Target, a CENP-V/GFA domain-containing protein from Pleosporales: MIGSCFCGKVAFSFNEATINNTVLCHCTNCKRITGSLFSTNISVSSSDFEVQGTPKTFSFDSGQGPVFEIFFCGECSCVLWKTTNAPALAKFTILQAGCLKDGCDEFLPDGEIFVGERCAWLKPLEGAQQSLGPFLRAEKAVQDA

Starting binder, a 69-residue minibinder: GLSEAEREEYKETLQESLQALHRAAQGKPDEPDPEADAAIDAFVEGLSDEELMELYWEYAFAAYILKKQ

In silico complex, binder last:
């Protein structure tokens, strides 16, 4: 799969088989980073992530311990991806789905995170897992052994 | 700090995550380990909100990735 900024000067490619999940994130940081009411985050393995062009970066403290670094085009201001020093996420690149050339209809978000910060007039995605925190759950708690 | 609903969700998720990671580390991802599961439950119940947040960030996504593989 491929994506780019608005002007095309920064582009990226990745193997869609390395996608770990796609989430809508309602946290305040994601809203301010994107200038949107939520971000659509696609986590991919960094080992198969390739970049053309030279993005600018901005680092910030998440307020929950991890530090994040955003990558954006210095020419057109488009935010393309971020990385973090959180140990569980250190090997992943977190893409902004709006930068993908094609295929927004080819994936369904696995869930929504930080849903306590969702703008009140947005409806939860039907069928998507809803998390108050930064991560989706791997298993349902209702499974009896 | 965490709301009561957030704290309960973080605890449940961390318990499930640590239990799954422990079983996988033992080479037995599909075998129940009741003694380890109970010890992990008790360990998580004793965490402060700050400790809970730190461990949640460290282990929840790792467990999610493990289960997707």
């Amino acid at each position: 799969m491929i994506g780019s900024c608005f002007c095309g000067k920064v582009a990226f490619s990745f193997n869609e088989a390395t996608i770990n999940n796609t989430v809508l994130c309602h946290c305040t940081n994601c809203k301010r980073i994107t200038g949107s009411l939520f971000s659509t985050n696609i986590s991919v393995s960094s080992s198969d992530f390739e970049v053309q062009g030279t993005p600018k970066t901005f680092s910030f403290d998440s307020g929950q311990g991890p530090v994040f670094e955003i990558f954006f085009c210095g020419e057109c201001s488009c935010v393309l991806w971020k990385t973090t020093n959180a140990p569980a996420l250190a090997k992943f690149t977190i893409l902004q789905a709006g930068c993908l050339k094609d295929g927004c209809d080819e994936f369904l978000p696995d869930g929504e995170i930080f849903v306590g910060e969702r703008c009140a007039w947005l409806k939860p995605l039907e069928g998507a897992q809803q998390s108050l925190g930064p991560f989706l759950r791997a298993e349902k708690a209702v499974q009896d052994a | 700090g965490l709301s009561e609903a957030e704290r309960e969700e973080y605890k449940e998720t961390l318990q499930e995550s640590l239990q799954a990671l422990h079983r996988a580390a033992q080479g037995k991802p599909d075998e129940p380990d009741p003694e380890a599961d109970a010890a992990i439950d008790a360990f998580v119940e004793g965490l402060s909100d700050e400790e809970l947040m730190e461990l949640y960030w460290e282990y929840a996504f790792a467990a999610y990735i493990l289960k997707k593989q």

The site centres on the target's S131 to E139 stretch, mostly loop, which meets the binder's first and third helices. The third also reaches target loop residues Q64, P66, A88 and L89 and strand residues N20, N21, F68 and F92. All structures and mutation effects here come from computer prediction, not measurement.

Mutated positions belong to the binder, and their partners to the target. The baseline is the best design so far.

## Step 1

Problem: Is Y64W predicted to favour or disfavour binding?

Solution: It strongly favours predicted binding and becomes the baseline. In the third helix, Y64 touches target N21 and L136. The larger tryptophan keeps both, reaches D110, R137, A138 and A141, and hydrogen-bonds to the N20 backbone. Broader coverage may help, as may removing tyrosine's hydroxyl.

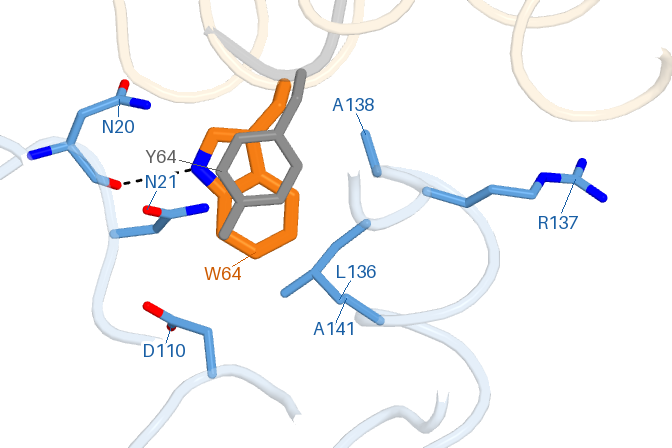
Y64W near target N21, D110 and L136, with the old side chain gray, the new one orange and target residues blue. Dashes in these pictures mark polar contacts in a single prediction; the description keeps to bonds found in a majority of the models.

## Step 2

Problem: Should the E6I, E58T, A60D variant be expected to bind worse than the baseline?

Solution: Yes, far worse. E6 lies against target L132, E58 against P87 and A60 against F135, but the variant cannot be placed reliably. A charged aspartate beside the F135 ring is a plausible cause, though it is not tested alone.

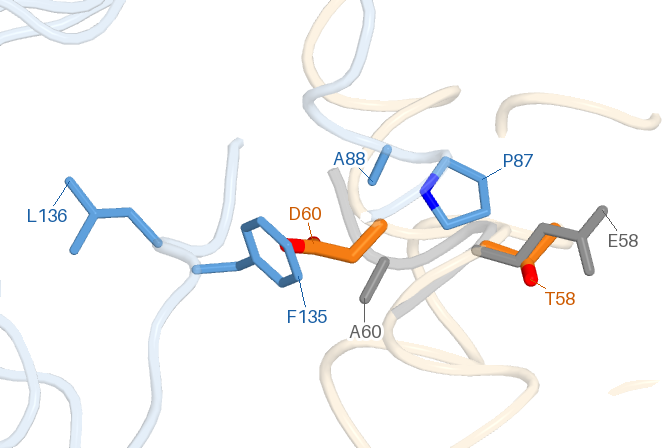
E58T and A60D near target P87 and F135, laid onto the earlier pose.

## Step 3

Problem: Does A60R weaken or strengthen the modelled association?

Solution: It weakens it greatly. Alanine's methyl group rests on target F135, and replacing it with arginine is enough to leave no dependable binding mode. The spot probably cannot accommodate a long, charged side chain.

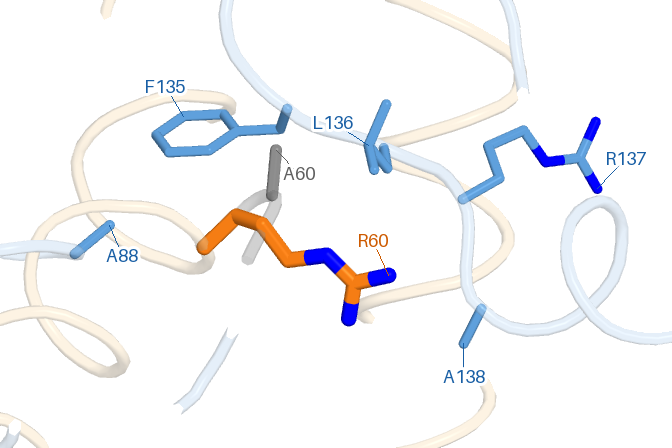
A60R near target F135 and L136, laid onto the earlier pose.

## Step 4

Problem: Do E16M, E58D and K67R together reduce predicted affinity?

Solution: Yes, sharply. E16 forms a salt bridge with target R137 and hydrogen-bonds to the A138 and E139 backbone, E58 touches P87, and K67 bonds to the A138 backbone. The variant's placement is uncertain. Methionine cannot replace glutamate's polar bonds, but the other mutations may also contribute.

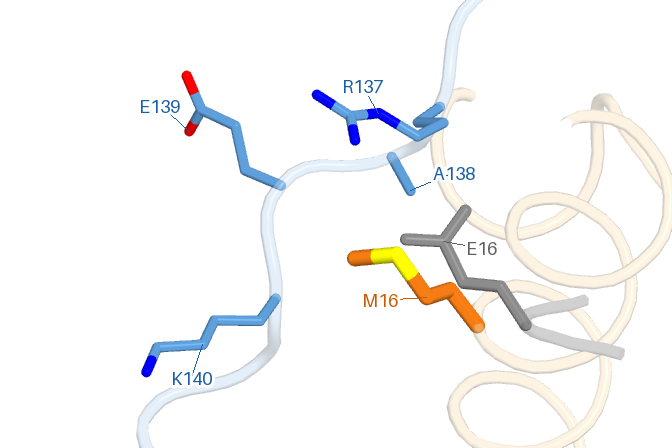
E16M beside target R137 to K140.

## Step 5

Problem: Is the E58K, F61N variant predicted to be at least as good as the baseline?

Solution: Yes, it surpasses it, and both mutations are kept. Position 58 still touches target P87. F61 lies against N20, N21, L89, F92 and F135, whereas asparagine retains only F135 and adds a hydrogen bond to the A88 backbone. That bond may outweigh the lost packing, or the charge reversal at 58 may help.

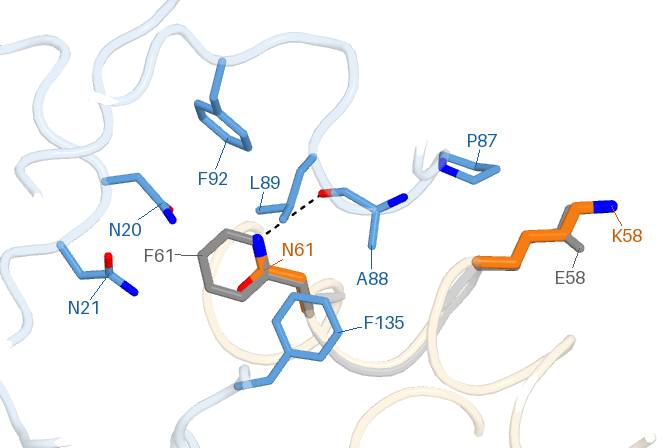
F61N and E58K near target P87, A88, F92 and F135.

## Step 6

Problem: What effect is W64N expected to have on binding?

Solution: It strongly disfavours it. Asparagine hydrogen-bonds to the backbone of target L136 and A138 but gives up tryptophan's contacts with N20, N21, D110 and R137. New polar bonds apparently cannot replace a broad ring here.

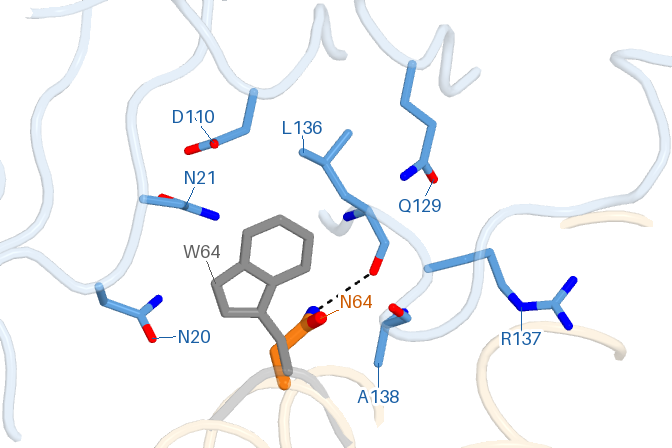
W64N near target N21, D110, L136 and A138.

## Step 7

Problem: Is the K58I, K68Q variant likely to rank below the baseline in predicted binding?

Solution: No, it is about the same, and the baseline stays. Isoleucine touches target P87 as lysine does, while Q68 only grazes N20, which K68 rests against. Neither lysine's charge seems essential.

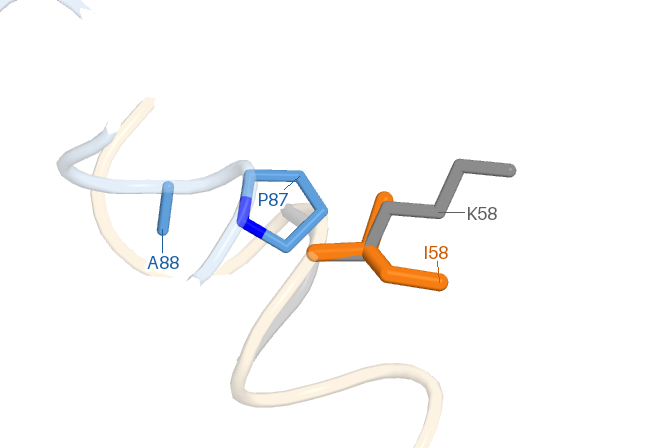
K58I beside target P87 and A88.

## Step 8

Problem: Do E6L, Y10F and E16Q weaken or strengthen the computed association?

Solution: They weaken it greatly. In the first helix, L6 keeps target L132, and F10 adds P134 to its G133 contact. Neutral Q16 still bonds to the A138 backbone but loses the R137 salt bridge and the E139 backbone bond. Those losses may matter, even though binder E9 now pairs with R137.

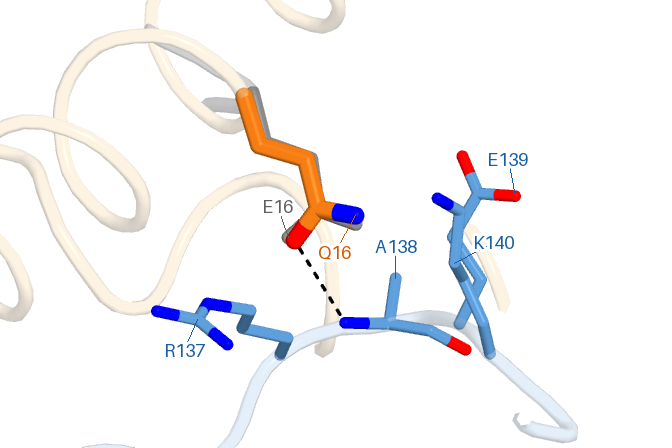
E16Q beside target R137 to K140.

## Step 9

Problem: Does T13E reduce the modelled affinity?

Solution: Yes, it falls. Both threonine and glutamate lie against target R137, and no salt bridge forms despite the opposite charges. Binder K68 also loses contact with N20, but the contacts offer no clear explanation.

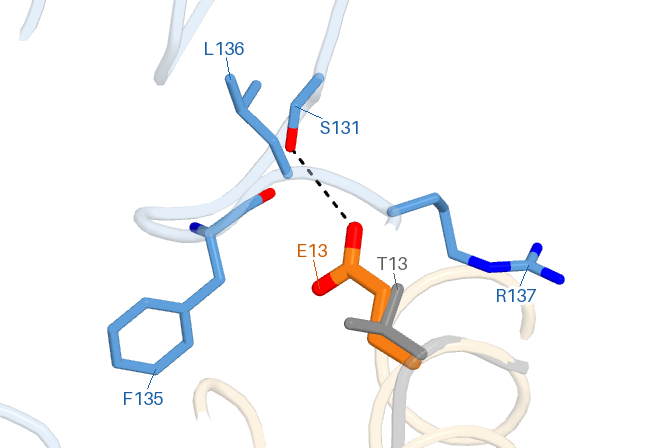
T13E near target S131 and F135 to R137.

## Step 10

Problem: Does W64F meet the baseline's standard of predicted binding?

Solution: Yes, it matches it, though W64 is retained. Phenylalanine keeps target N21, D110 and L136 while losing N20, R137 and A138. The N20 hydrogen bond therefore seems dispensable. Tryptophan and phenylalanine both reach D110 and lack a hydroxyl, which may explain their advantage over tyrosine.

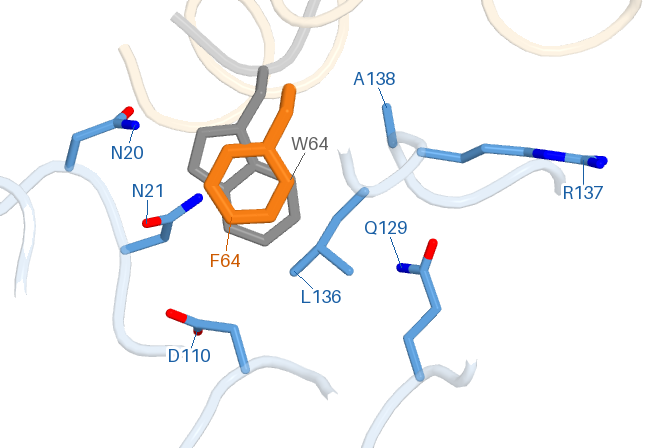
W64F near target N21, D110 and L136.

## Step 11

Problem: Do Y56I, A60G and K68R favour or disfavour predicted binding?

Solution: They favour it, and all three enter the baseline. I56 keeps tyrosine's contacts with target P134 and F135. G60 only brushes A88, F135 and L136, and R68 adds a hydrogen bond to the I19 backbone while still touching N20. Elsewhere, binder Y10 bonds to target Q64 and E9 pairs with K140, while E16 loses its R137 salt bridge. Smaller residues may let the helix settle differently, but no single mutation can be credited.

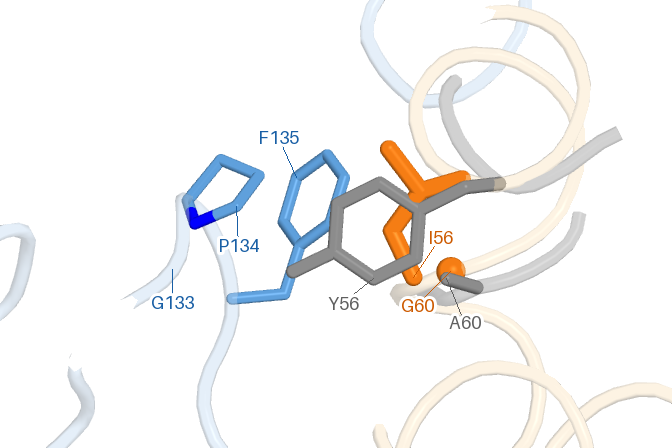
Y56I and A60G beside target G133, P134 and F135.

## Step 12

Problem: Should we expect poorer binding from the E6Y, E16A variant?

Solution: Yes, much poorer. Y6 makes fuller contact with target L132 than E6 does, but A16 has no lasting partner. Losing glutamate's hold on R137 and the A138 and E139 backbone is the likelier cause.

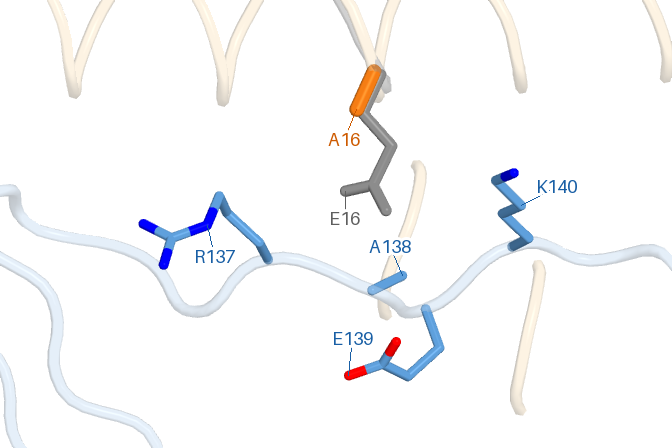
E16A beside target R137 to K140.

## Step 13

Problem: Is the modelled association weaker or stronger with W57F, K58R and N61F?

Solution: It is far weaker, with no trustworthy placement. W57 nestles among target P66, F68, A86, L89, P134 and F135 and hydrogen-bonds to Q64. K58 touches P87, and N61 bonds to the A88 backbone. Phenylalanine side chains can make neither bond. Since earlier designs bind with F61 in the predictions, suspicion falls on W57F, without proof.

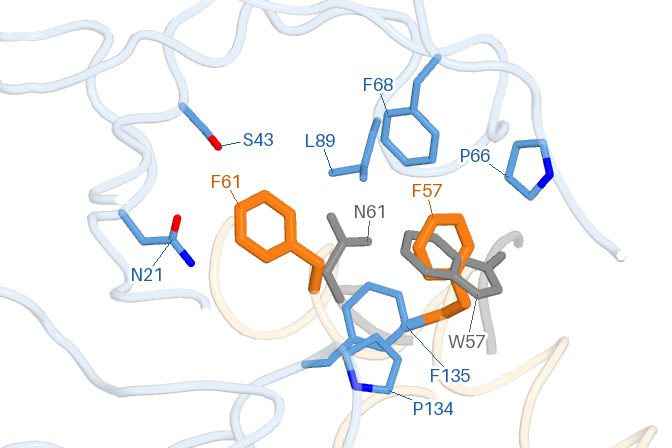
W57F and N61F near target P66, F68, L89 and F135.

## Step 14

Problem: Do E6W, E9F and R68Y lower the expected affinity?

Solution: Yes, greatly. W6 lies against target G116 and L132, and F9 adds R137 but forfeits the K140 salt bridge. Y68 leaves I19 and N20 for A138. Binder Y10, M53 and W57 also lose interactions with Q64, suggesting that the added rings shift the interface.

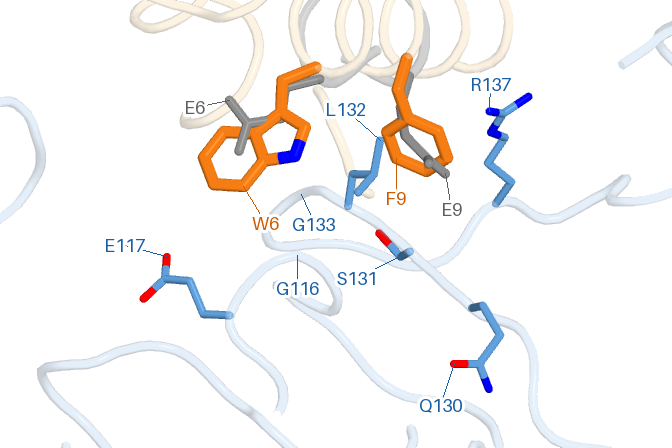
E9F and E6W near target G116, S131, L132 and R137.

## Step 15

Problem: Does the E16N, I65Y variant at least match the baseline in the prediction?

Solution: No, it falls short. The shorter N16 keeps target R137 and the A138 backbone bond but loses the bond to E139. Y65 adds K91 to isoleucine's F92 contact. Reduced reach at 16 may be responsible, though Y65 could share the blame.

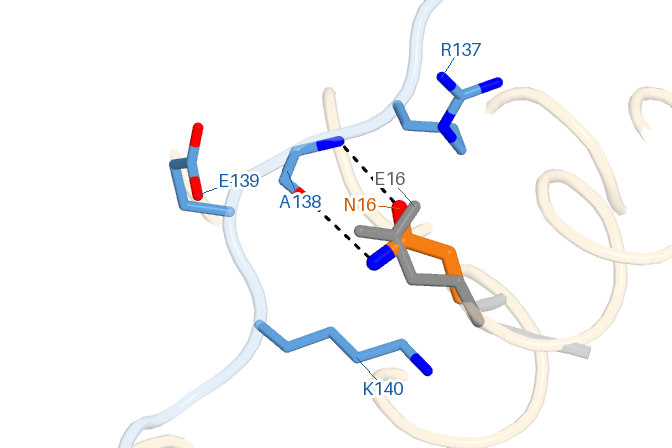
E16N beside target R137 to K140.

## Step 16

Problem: How are E12S and G60E predicted to affect binding?

Solution: They strongly disfavour it, and the complex becomes uncertain. Serine cannot preserve E12's salt bridge with target R137, and glutamate adds bulk and charge where G60 skims A88, F135 and L136. This fits the other charged residues tried at 60, although either mutation could be costly.

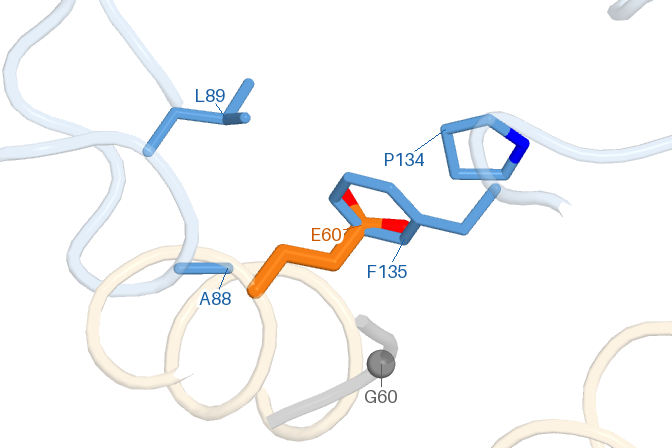
G60E near target A88, L89 and F135, laid onto the earlier pose.

## Step 17

Problem: Is the E9I, E16D variant expected to bind worse than the baseline?

Solution: Yes, worse. I9 keeps target L132 but loses S131 and the K140 salt bridge. D16 pairs with R137, yet gives up the A138 and E139 backbone bonds and sits near E139's like charge. Negative charge alone may not be enough at 16.

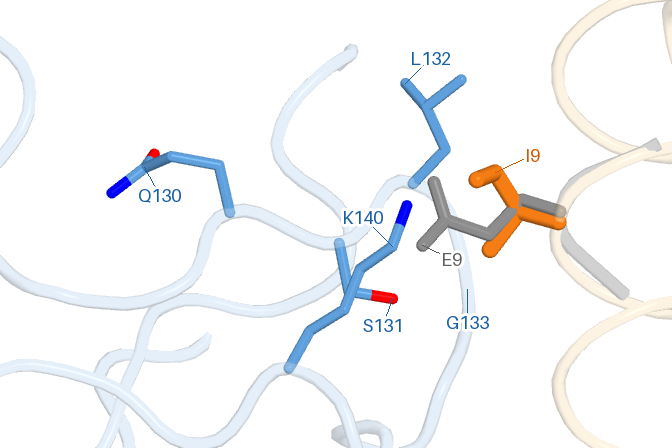
E9I near target S131, L132 and K140.

## Step 18

Problem: Do K58E, W64F and R68N weaken or strengthen the predicted association?

Solution: They weaken it greatly. E58 still touches target P87, F64 keeps N21, D110 and L136 without the N20 hydrogen bond, and N68 bonds to the backbone of N20 instead of I19. Binder N61 loses its A88 bond, and Y10 its Q64 bond. W64F alone is neutral in step 10, so the other mutations or the combination probably cause the drop.

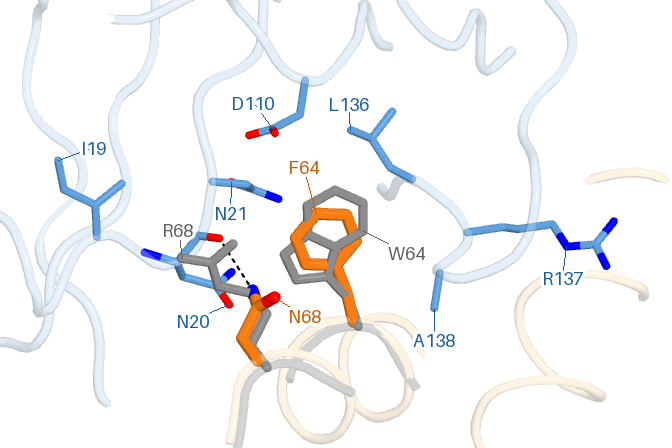
W64F and R68N near target I19, N20, N21 and L136.

## Step 19

Problem: Do E9R, Y10E and I56K reduce the computed affinity?

Solution: Yes, severely, leaving no reliable arrangement. R9 puts a positive charge where glutamate pairs with target K140. E10 removes the ring that meets G133 and P134 and bonds to Q64, and K56 brings charge to the nonpolar P134 and F135. Any of these could hurt.

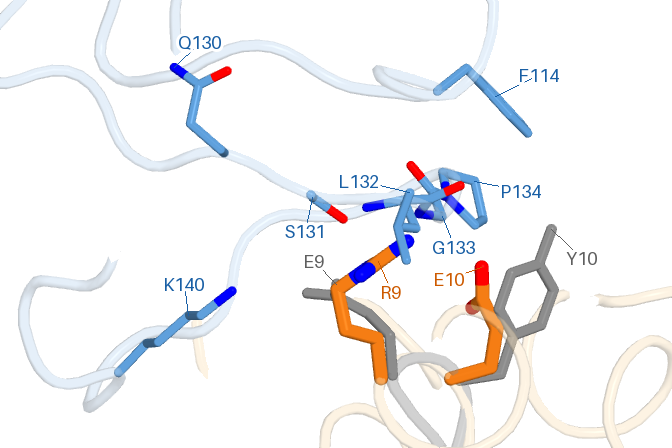
E9R and Y10E near target G133, P134 and K140, laid onto the earlier pose.

## What the target wants

The best design comes from step 11 and carries Y56I, E58K, A60G, F61N, Y64W and K68R. It is predicted to bind far better than the starting binder, with a confidently modelled interface.

Final binder: GLSEAEREEYKETLQESLQALHRAAQGKPDEPDPEADAAIDAFVEGLSDEELMELIWKYGNAAWILKRQ

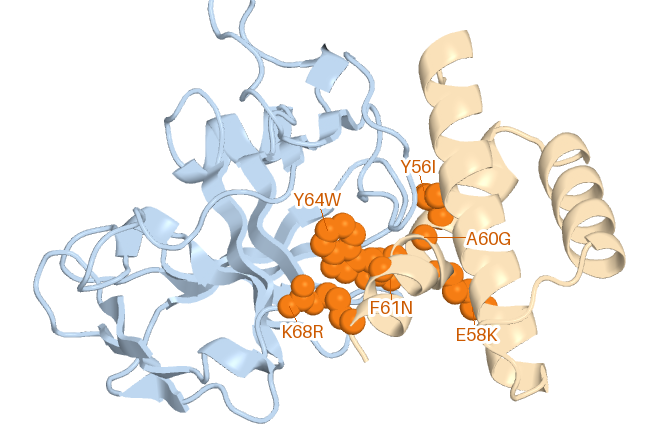
The final complex, with the target pale blue, the binder pale orange and side chains that differ from the start as orange spheres.

In the binder's third helix, the predictions favour tryptophan or phenylalanine at 64, against target N21, D110 and L136, and glycine or alanine at 60, beside F135. They also support W57 in the nonpolar cluster around F68 and F135, isoleucine at 56 against P134, asparagine at 61 for the A88 backbone and arginine at 68 for the I19 backbone. These last preferences rest on combined mutations. Position 58, beside P87, appears more tolerant.

In the first helix, they favour keeping T13 against target R137 and Y10 near Q64 and P134, along with glutamates at 9 for K140, 12 for R137 and 16 for the A138 and E139 backbone. Every variant replacing E16 fares worse, though each carries other mutations too.

The predictions argue against bulk or charge at 60, asparagine or tyrosine at 64, glutamate at 13, and trading the first helix's polar bonds for extra hydrophobic contact.